Engineer: The target is guanine nucleotide exchange factor MSS4 from Braconidae: MMSAVIENDRETKCDANGKNNSRICCKFCPSVILNQGATTLVTHEFILPHMHPKNKDDDGQVDTINDYWLVEDMYTFENISVTKTVDNIKYLACADCEIGPVGYMDLDTKKSYVAISRVLYKDKT

The starting minibinder is: QLPPFPFDEISATIRKRDGKKVIELRKLKNGILEMYISLDVKDPEKLKEVIKLFEEYEEEAKKQ

Predicted starting complex, target first:
Amino acid sequence: MMSAVIENDRETKCDANGKNNSRICCKFCPSVILNQGATTLVTHEFILPHMHPKNKDDDGQVDTINDYWLVEDMYTFENISVTKTVDNIKYLACADCEIGPVGYMDLDTKKSYVAISRVLYKDKT
Amino acid sequence: QLPPFPFDEISATIRKRDGKKVIELRKLKNGILEMYISLDVKDPEKLKEVIKLFEEYEEEAKKQ
Repeated sequence: MMSAVIENDRETKCDANGKNNSRICCKFCPSVILNQGATTLVTHEFILPHMHPKNKDDDGQVDTINDYWLVEDMYTFENISVTKTVDNIKYLACADCEIGPVGYMDLDTKKSYVAISRVLYKDKT
Repeated sequence: QLPPFPFDEISATIRKRDGKKVIELRKLKNGILEMYISLDVKDPEKLKEVIKLFEEYEEEAKKQ
């Protein structure tokens, strides 16, 4: 039962190859972060600060998030901003409205992780 | 003890415009834009080169 959330997301958000079956977009503006078929869903525990605009200090509140879209090469992103460095990661934010973090980039592996709960899903028109 | 500085005044933004991939590098100091570079990135290898430059900039900033 503990894995039922990830199994439902795989069934509803992934195609037969395990790739995202719709566009991944910003929650707050029309920006497209990742095209359909660009990324895969992984389970990976990480702590992210609550989302906030770039020009505001974070409020010290955090979320533990376990489910991410894995992006192995930054070239895959349609629109993304790579911002604040903390320890060995960089936070990711929307390229257009600059609200984030929507995820993070691991500086050792150069892989990026976009939190499944911090984005919207839009069918290709 | 030095006063705290704003975090992360250097950023890189990847955009797709008119079918072309662009990377923008920006540096802000106290809310003022000090550096802005926009480069067309035609393939993943060029992007890796630009990201490496971004990392070198950040490493030099840490030495202050």

Analyst: All structures and binding effects here are predicted; none are measured.

Engineer: The first design is D8Y+R15K. Binder Asp8 rests against target Lys84, while binder Arg15 hydrogen-bonds to the target's Ala95 backbone and forms a salt bridge with its Asp96. Is this variant predicted to bind worse?

Analyst: No, about equally, so the starting design remains our template. Tyr8 finds no lasting partner, and Lys15 only leans on target Ala95. Binder Arg17 takes over the bridge to target Asp96, which may compensate.

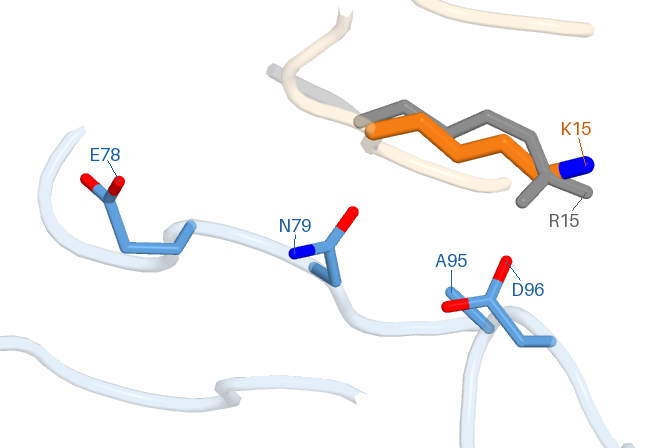
R15K is shown with the old side chain gray, the new one orange, and target Glu78, Asn79, Ala95 and Asp96 blue. Only one of the repeated predictions is pictured each time, with dashes for its possible hydrogen bonds; the text follows the consensus of the predictions, so the two can differ.

Engineer: In T13D+I51F, binder Thr13 hydrogen-bonds to target Ser81 and touches Ala95, and the binder's helical Ile51 touches target Met74. Weaker or stronger in the prediction?

Analyst: Stronger, and this becomes the template. Asp13 keeps threonine's contacts, while Phe51 reaches target Met74, Val82, Lys90 and Met105. The larger ring plausibly fills a mostly nonpolar patch, though the swaps are not tested separately.

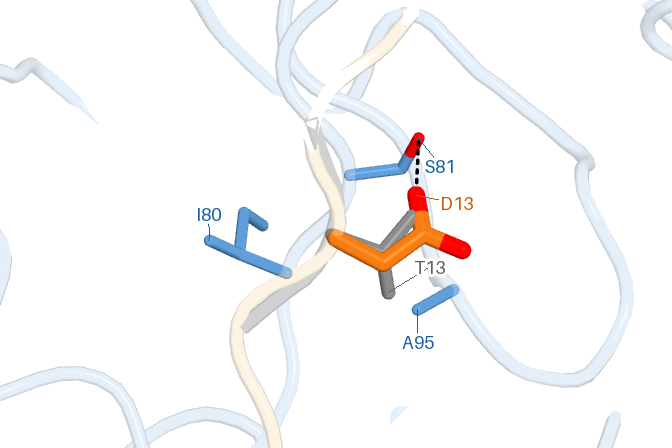
T13D is shown beside target Ile80, Ser81 and Ala95.

Engineer: D13E+F51Y changes both again, the aspartate on target Ser81 and the ring on that patch. Is it expected to keep, gain or lose binding?

Analyst: Likely to lose binding. Glu13 gives up the hydrogen bond and nears the negative target Glu98, while Tyr51 loses target Lys90. Repulsion or a poorly accommodated hydroxyl could be responsible.

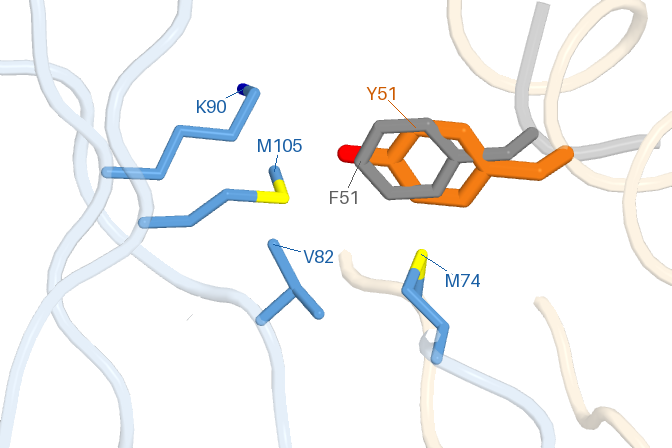
F51Y is shown among target Met74, Val82, Lys90 and Met105.

Engineer: Ser11, on the binder's first strand, hydrogen-bonds to target Lys54. Would S11D disrupt predicted binding?

Analyst: Yes, it is disrupted. Asp11 trades that bond for contacts with target Val82, Thr83 and Lys84, plus a salt bridge to Lys90. These look favorable, so the contacts do not explain the loss.

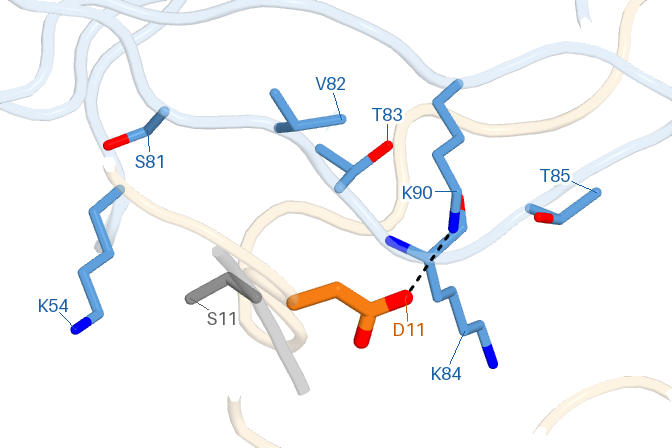
S11D is shown with nearby target residues, including Lys54, Val82, Lys84 and Lys90.

Engineer: Binder Phe54 grazes target Lys90, and binder Lys62 grazes target Thr85. Is F54Y+K62I expected to bind worse?

Analyst: No, about equally, and the template stays. Tyr54 brushes target Val82, Thr83 and Lys90, and Ile62 has no regular partner. These helix positions seem peripheral enough to accept a hydroxyl and a lost charge.

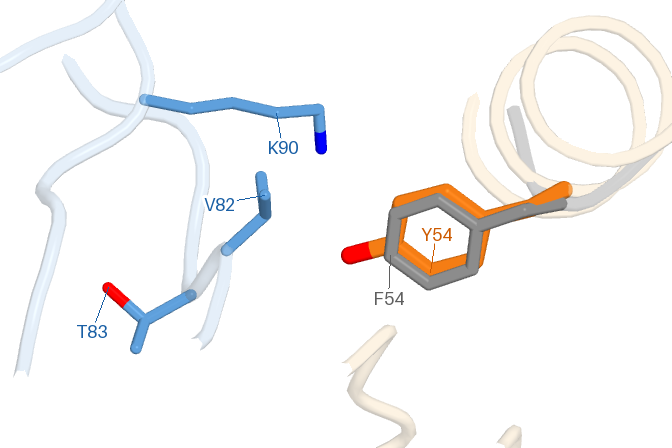
F54Y is shown near target Val82, Thr83 and Lys90.

Engineer: Binder Glu9 only just reaches target Lys84, as binder Lys48 does target Asp73. Is modelled binding weaker or stronger with E9D+K48R?

Analyst: Stronger, so both swaps join the template. Arg48 forms a salt bridge with target Asp73, while Asp9 makes no stable contact here. Arginine's reach and broad charged group may suit that carboxylate, but the credit belongs to the pair.

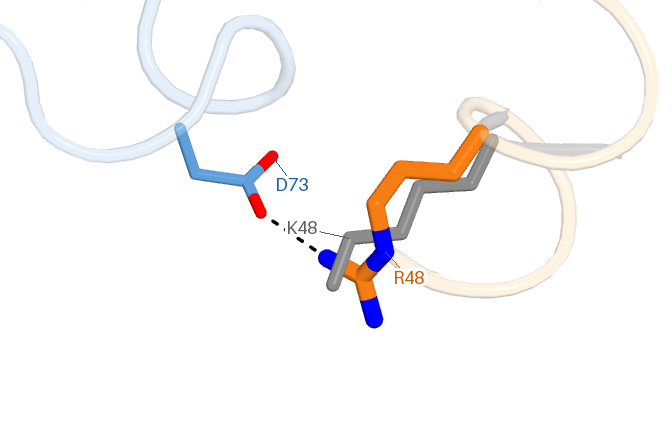
K48R is shown with target Asp73.

Engineer: Binder Gln1 has no lasting contact, while binder Lys16 lies against target Glu78 and pairs with its backbone. Should we expect Q1N+K16R to keep, gain or lose binding?

Analyst: Likely to keep it, leaving the template unchanged. Arg16 retains the backbone bond and adds a salt bridge to target Glu78, but binder Lys21 loses its own bridge there. One may simply replace the other.

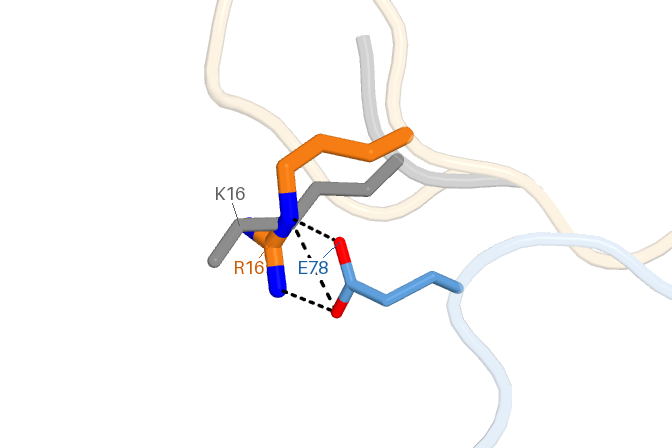
K16R is shown with target Glu78.

Engineer: Would Q1N alone, at that unengaged end of the binder, disrupt computed binding?

Analyst: No, it looks undisturbed, and the swap is not kept. Asn1 is just as unengaged. This suggests K16R is close to neutral too.

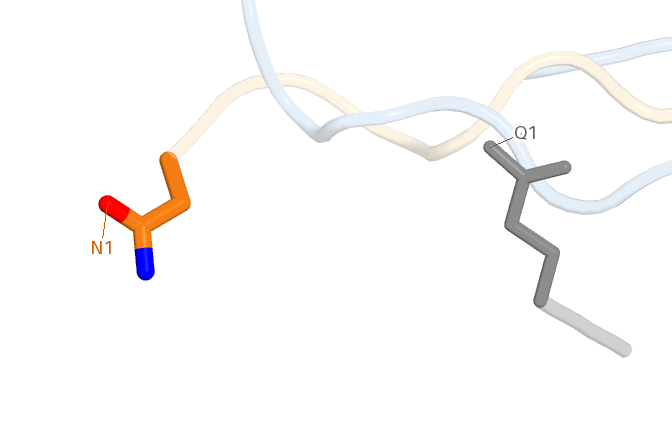
Q1N is shown with the old binder laid onto the new pose and no target residue close enough to draw.

Engineer: Binder Ser11 now skims target Lys54, Ser81 and Val82, and binder Lys16 still pairs with target Glu78. Is S11E+K16F predicted to bind worse?

Analyst: Yes, far worse. Glu11 only skims target Val82, and Phe16 loses the backbone bond. The binder shifts, and its Lys21, Lys42 and Pro44 lose contacts with target Tyr75. Disturbed strand pairing is a plausible cause, and either swap could trigger it.

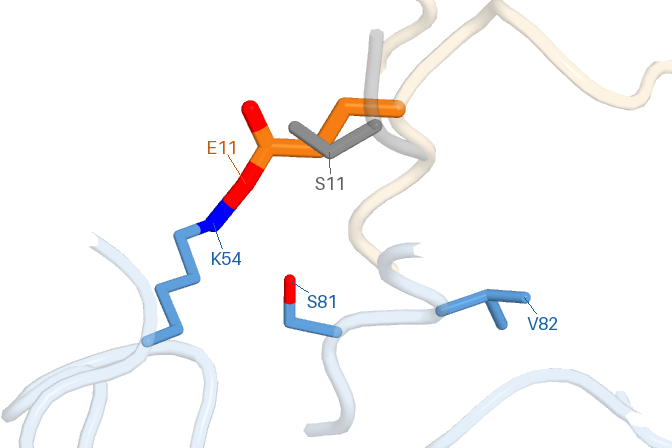
S11E is shown near target Lys54, Ser81 and Val82.

Engineer: Binder Ile14 nestles against target Met74 and Ile80 and bonds to the latter's backbone. Binder Asp43 brushes target Tyr75. Weaker or stronger, as modelled, with I14N+D43M?

Analyst: Much weaker. The binder cannot be placed reliably, so there are no new contacts to interpret. A polar asparagine probably removes a hydrophobic anchor, although Met43 may contribute.

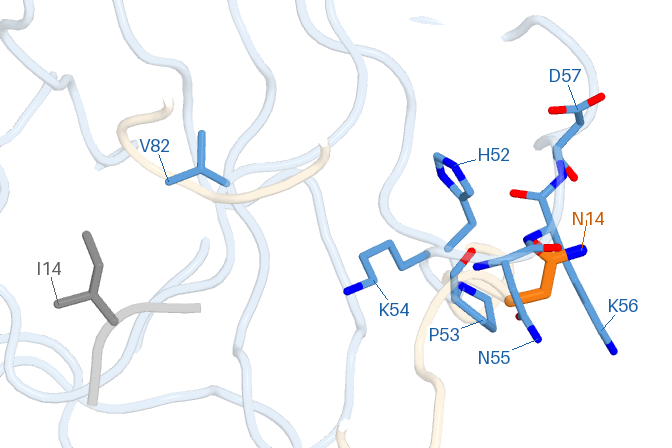
I14N is shown with the variant laid onto the earlier pose, near target His52 through Asp57 and Val82.

Engineer: Binder Arg15 holds the target's Ala95 backbone and Asp96, and binder Glu55 bridges to target Lys110. Is R15H+E55K expected to keep, gain or lose binding?

Analyst: Likely to lose a great deal. His15 hydrogen-bonds to target Asp96 without a salt bridge, and Lys55 puts a positive charge beside target Lys110. Since the design containing R15K tolerates losing arginine, the charge reversal is the likelier culprit, though it is not isolated.

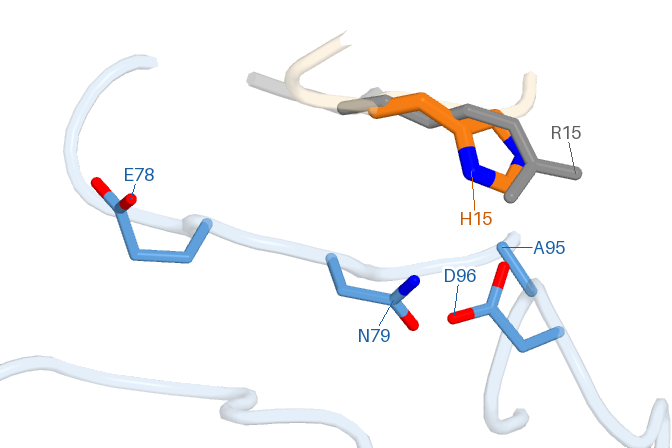
R15H is shown with target Glu78, Asn79, Ala95 and Asp96.

Engineer: Neither Leu2 nor Arg17 of the template consistently touches the target. Would L2V+R17A disrupt predicted binding?

Analyst: No, it looks unaffected, and the template stands. Val2 and Ala17 also stay unengaged, so trimming these side chains apparently costs little.

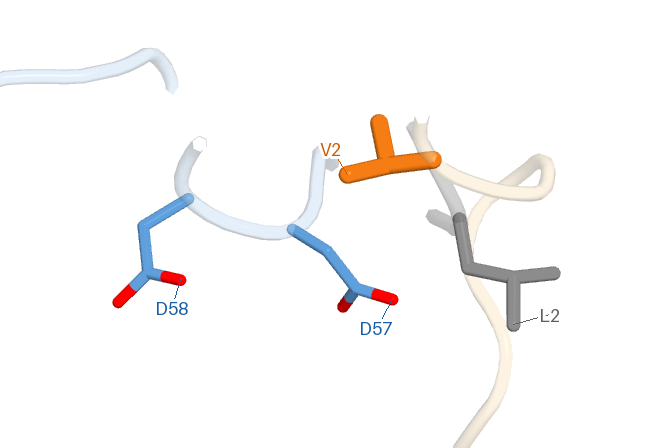
L2V is shown near target Asp57 and Asp58, with the old binder laid onto the new pose.

Engineer: Binder Phe54 makes only glancing contact with target Lys90. Is F54L going to bind worse in the prediction?

Analyst: Yes, worse. Leu54 has no stable contact, and binder Phe51, a helical turn away, loses target Lys90, Met105 and Lys110. An aromatic ring at 54 may brace its neighbor, which would fit the tolerance of tyrosine there.

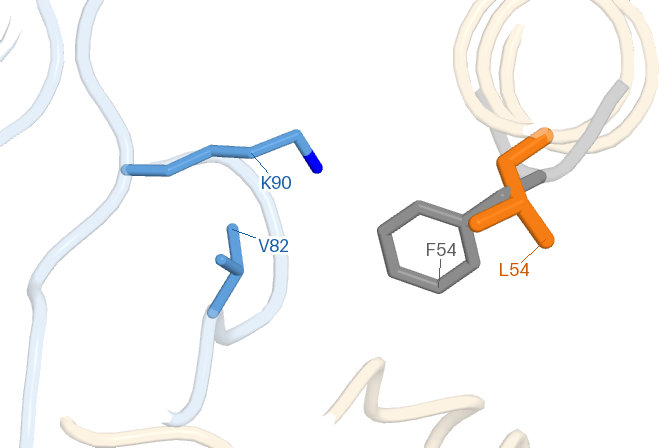
F54L is shown near target Val82 and Lys90.

Engineer: The template's Phe51 lies against target Met74, Val82, Lys90, Met105 and Lys110. Is computed binding weaker or stronger with F51H?

Analyst: Far weaker. His51 retains only target Met74. This single swap shows that the position matters, probably because a smaller, polar ring covers the nonpolar side chains and lysine stems poorly.

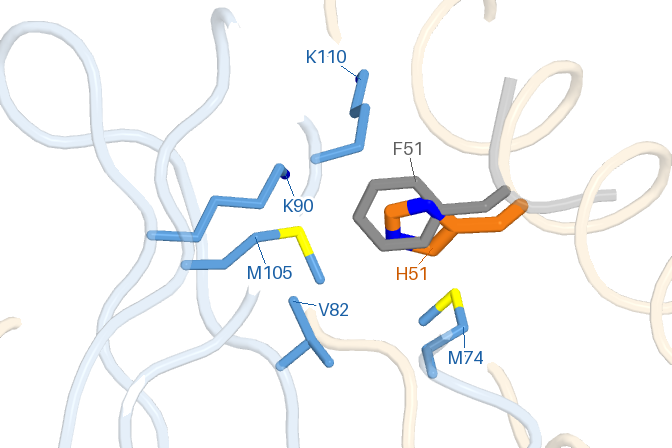
F51H is shown among target Met74, Val82, Lys90, Met105 and Lys110.

Engineer: Asp43, in the loop before the binder's helix, lightly touches target Tyr75. Is D43T expected to keep, gain or lose binding?

Analyst: Likely to gain binding, and it enters the template. Thr43 touches that tyrosine just as lightly, so the contacts offer no explanation. Removing a charge or adjusting the loop might help.

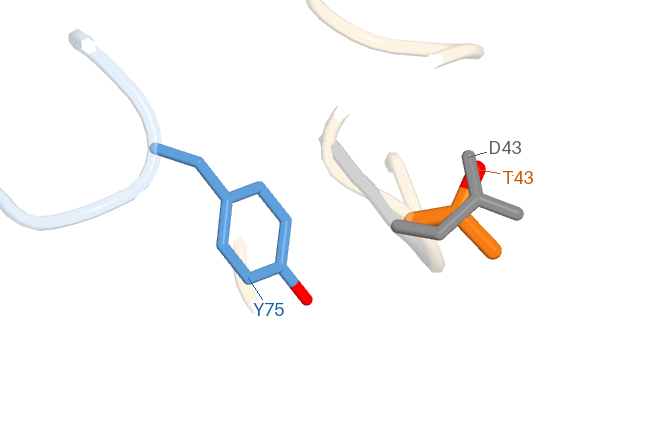
D43T is shown beside target Tyr75.

Engineer: Binder Ile10 skims target Val82, Thr83 and Lys84. Binder Glu58 hydrogen-bonds to target Thr85 and bridges to Lys90. Would I10V+E58K disrupt modelled binding?

Analyst: Yes, severely. Val10 loses its light contacts, and Lys58 faces the like charge of target Lys90. Binder Glu55 switches to that lysine, abandoning target Lys110. The reversal probably upsets the helix's charge pairing, though I10V may share the blame.

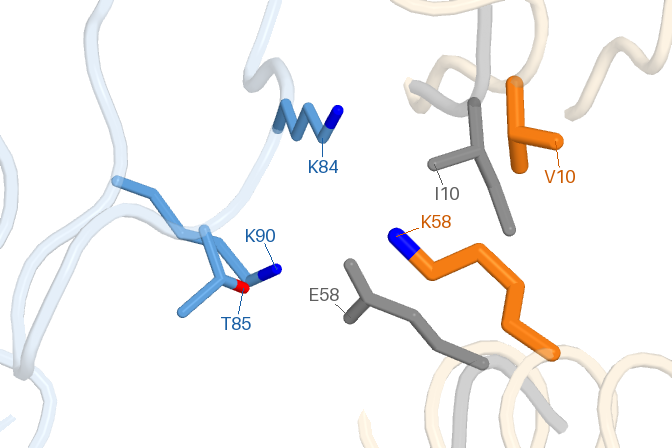
E58K and I10V are shown with target Lys84, Thr85 and Lys90.

Engineer: Binder Ala12 pairs backbones with target Val82, and binder Leu47 rests on target Met74 and Tyr75. Is A12L+L47V predicted to bind worse?

Analyst: Yes, worse. Val47 keeps the same partners, while Leu12 now presses on target Val82 and binder Phe51 loses that contact. Leucine may crowd the ring aside, or the shorter valine may fit less snugly.

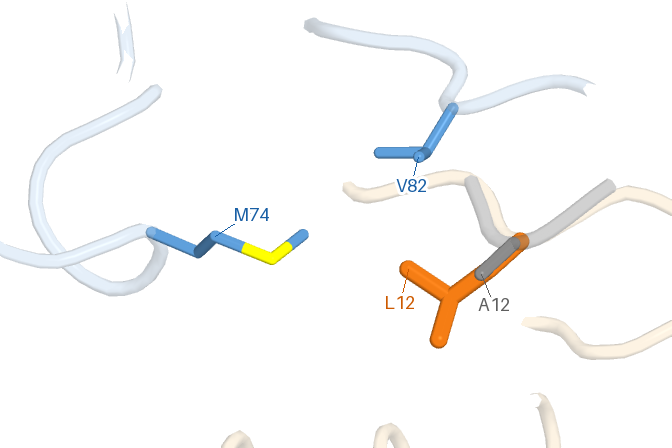
A12L is shown with target Met74 and Val82.

Engineer: In the current template, Ser11 sits against target Thr83 and Thr43 grazes target Tyr75. Weaker or stronger in the prediction: S11P+T43D?

Analyst: Much weaker. The binder docks differently, and neither new residue holds a contact. T43D undoes an earlier gain, and proline, with its constrained backbone and missing amide hydrogen, may also distort the strand.

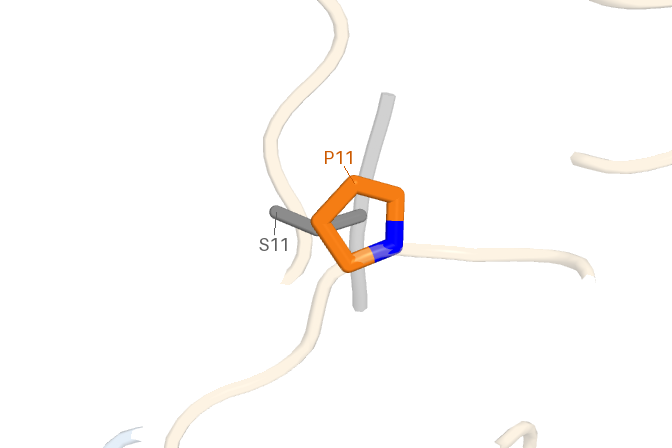
S11P is shown with the old binder laid onto the new pose and no target residue near enough to draw.

Engineer: Binder Arg26 bridges to target Glu98 while sitting near the positive Lys54, and binder Arg48 bridges to target Asp73. Should we expect R26Q+R48A to keep, gain or lose binding?

Analyst: Likely to lose binding. Neither Gln26 nor Ala48 engages the target. Losing both salt bridges seems to outweigh any relief from repulsion, though their separate costs are unknown.

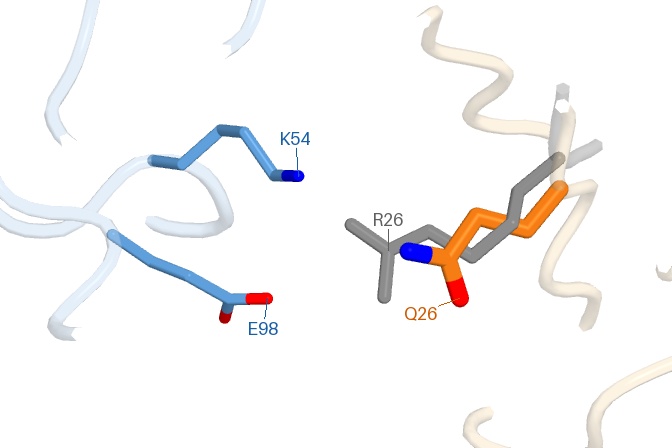
R26Q is shown with target Lys54 and Glu98.

Engineer: Which design comes out best overall?

Analyst: The template carrying E9D+T13D+D43T+K48R+I51F. It is predicted to bind far better than the start, with a confidently modelled interface. Its sequence is: QLPPFPFDDISADIRKRDGKKVIELRKLKNGILEMYISLDVKTPEKLREVFKLFEEYEEEAKKQ

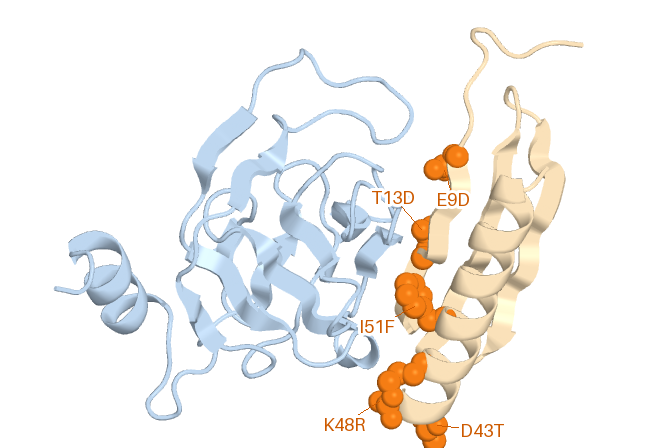
The final complex is shown with the target pale blue, the binder pale orange, and side chains that differ from the start as orange spheres.

Engineer: What does this target want from a binder?

Analyst: The predictions favor a strand whose positions 12, 14 and 16 pair with the backbone of target Val82, Ile80 and Glu78. On that binder strand they favor Ser11, a small Ala12, a short hydrogen-bonding residue at 13 and a hydrophobic Ile14, though most of this evidence comes from paired swaps.

On the binder's helix, they favor phenylalanine at 51, covering the patch around target Met74, Val82 and Met105, with an aromatic neighbor at 54. Binder Lys21, Pro44 and Leu47 gather around target Tyr75, and threonine is preferred to aspartate at binder position 43.

Around this core they favor complementary charges: binder Arg15, Arg26 and Arg48 meet target Asp96, Glu98 and Asp73, while binder Glu55 and Glu58 meet target Lys110 and Lys90. In the final model, binder Asp9 also pairs with target Lys54.

They disfavor histidine at 51, leucine at 54 and aspartate at 11, each tested alone. Paired swaps also warn against lysine at 55 or 58, a polar residue at 14, bulk at 12, glutamate or proline at 11, and removing the arginines at 26 and 48 together.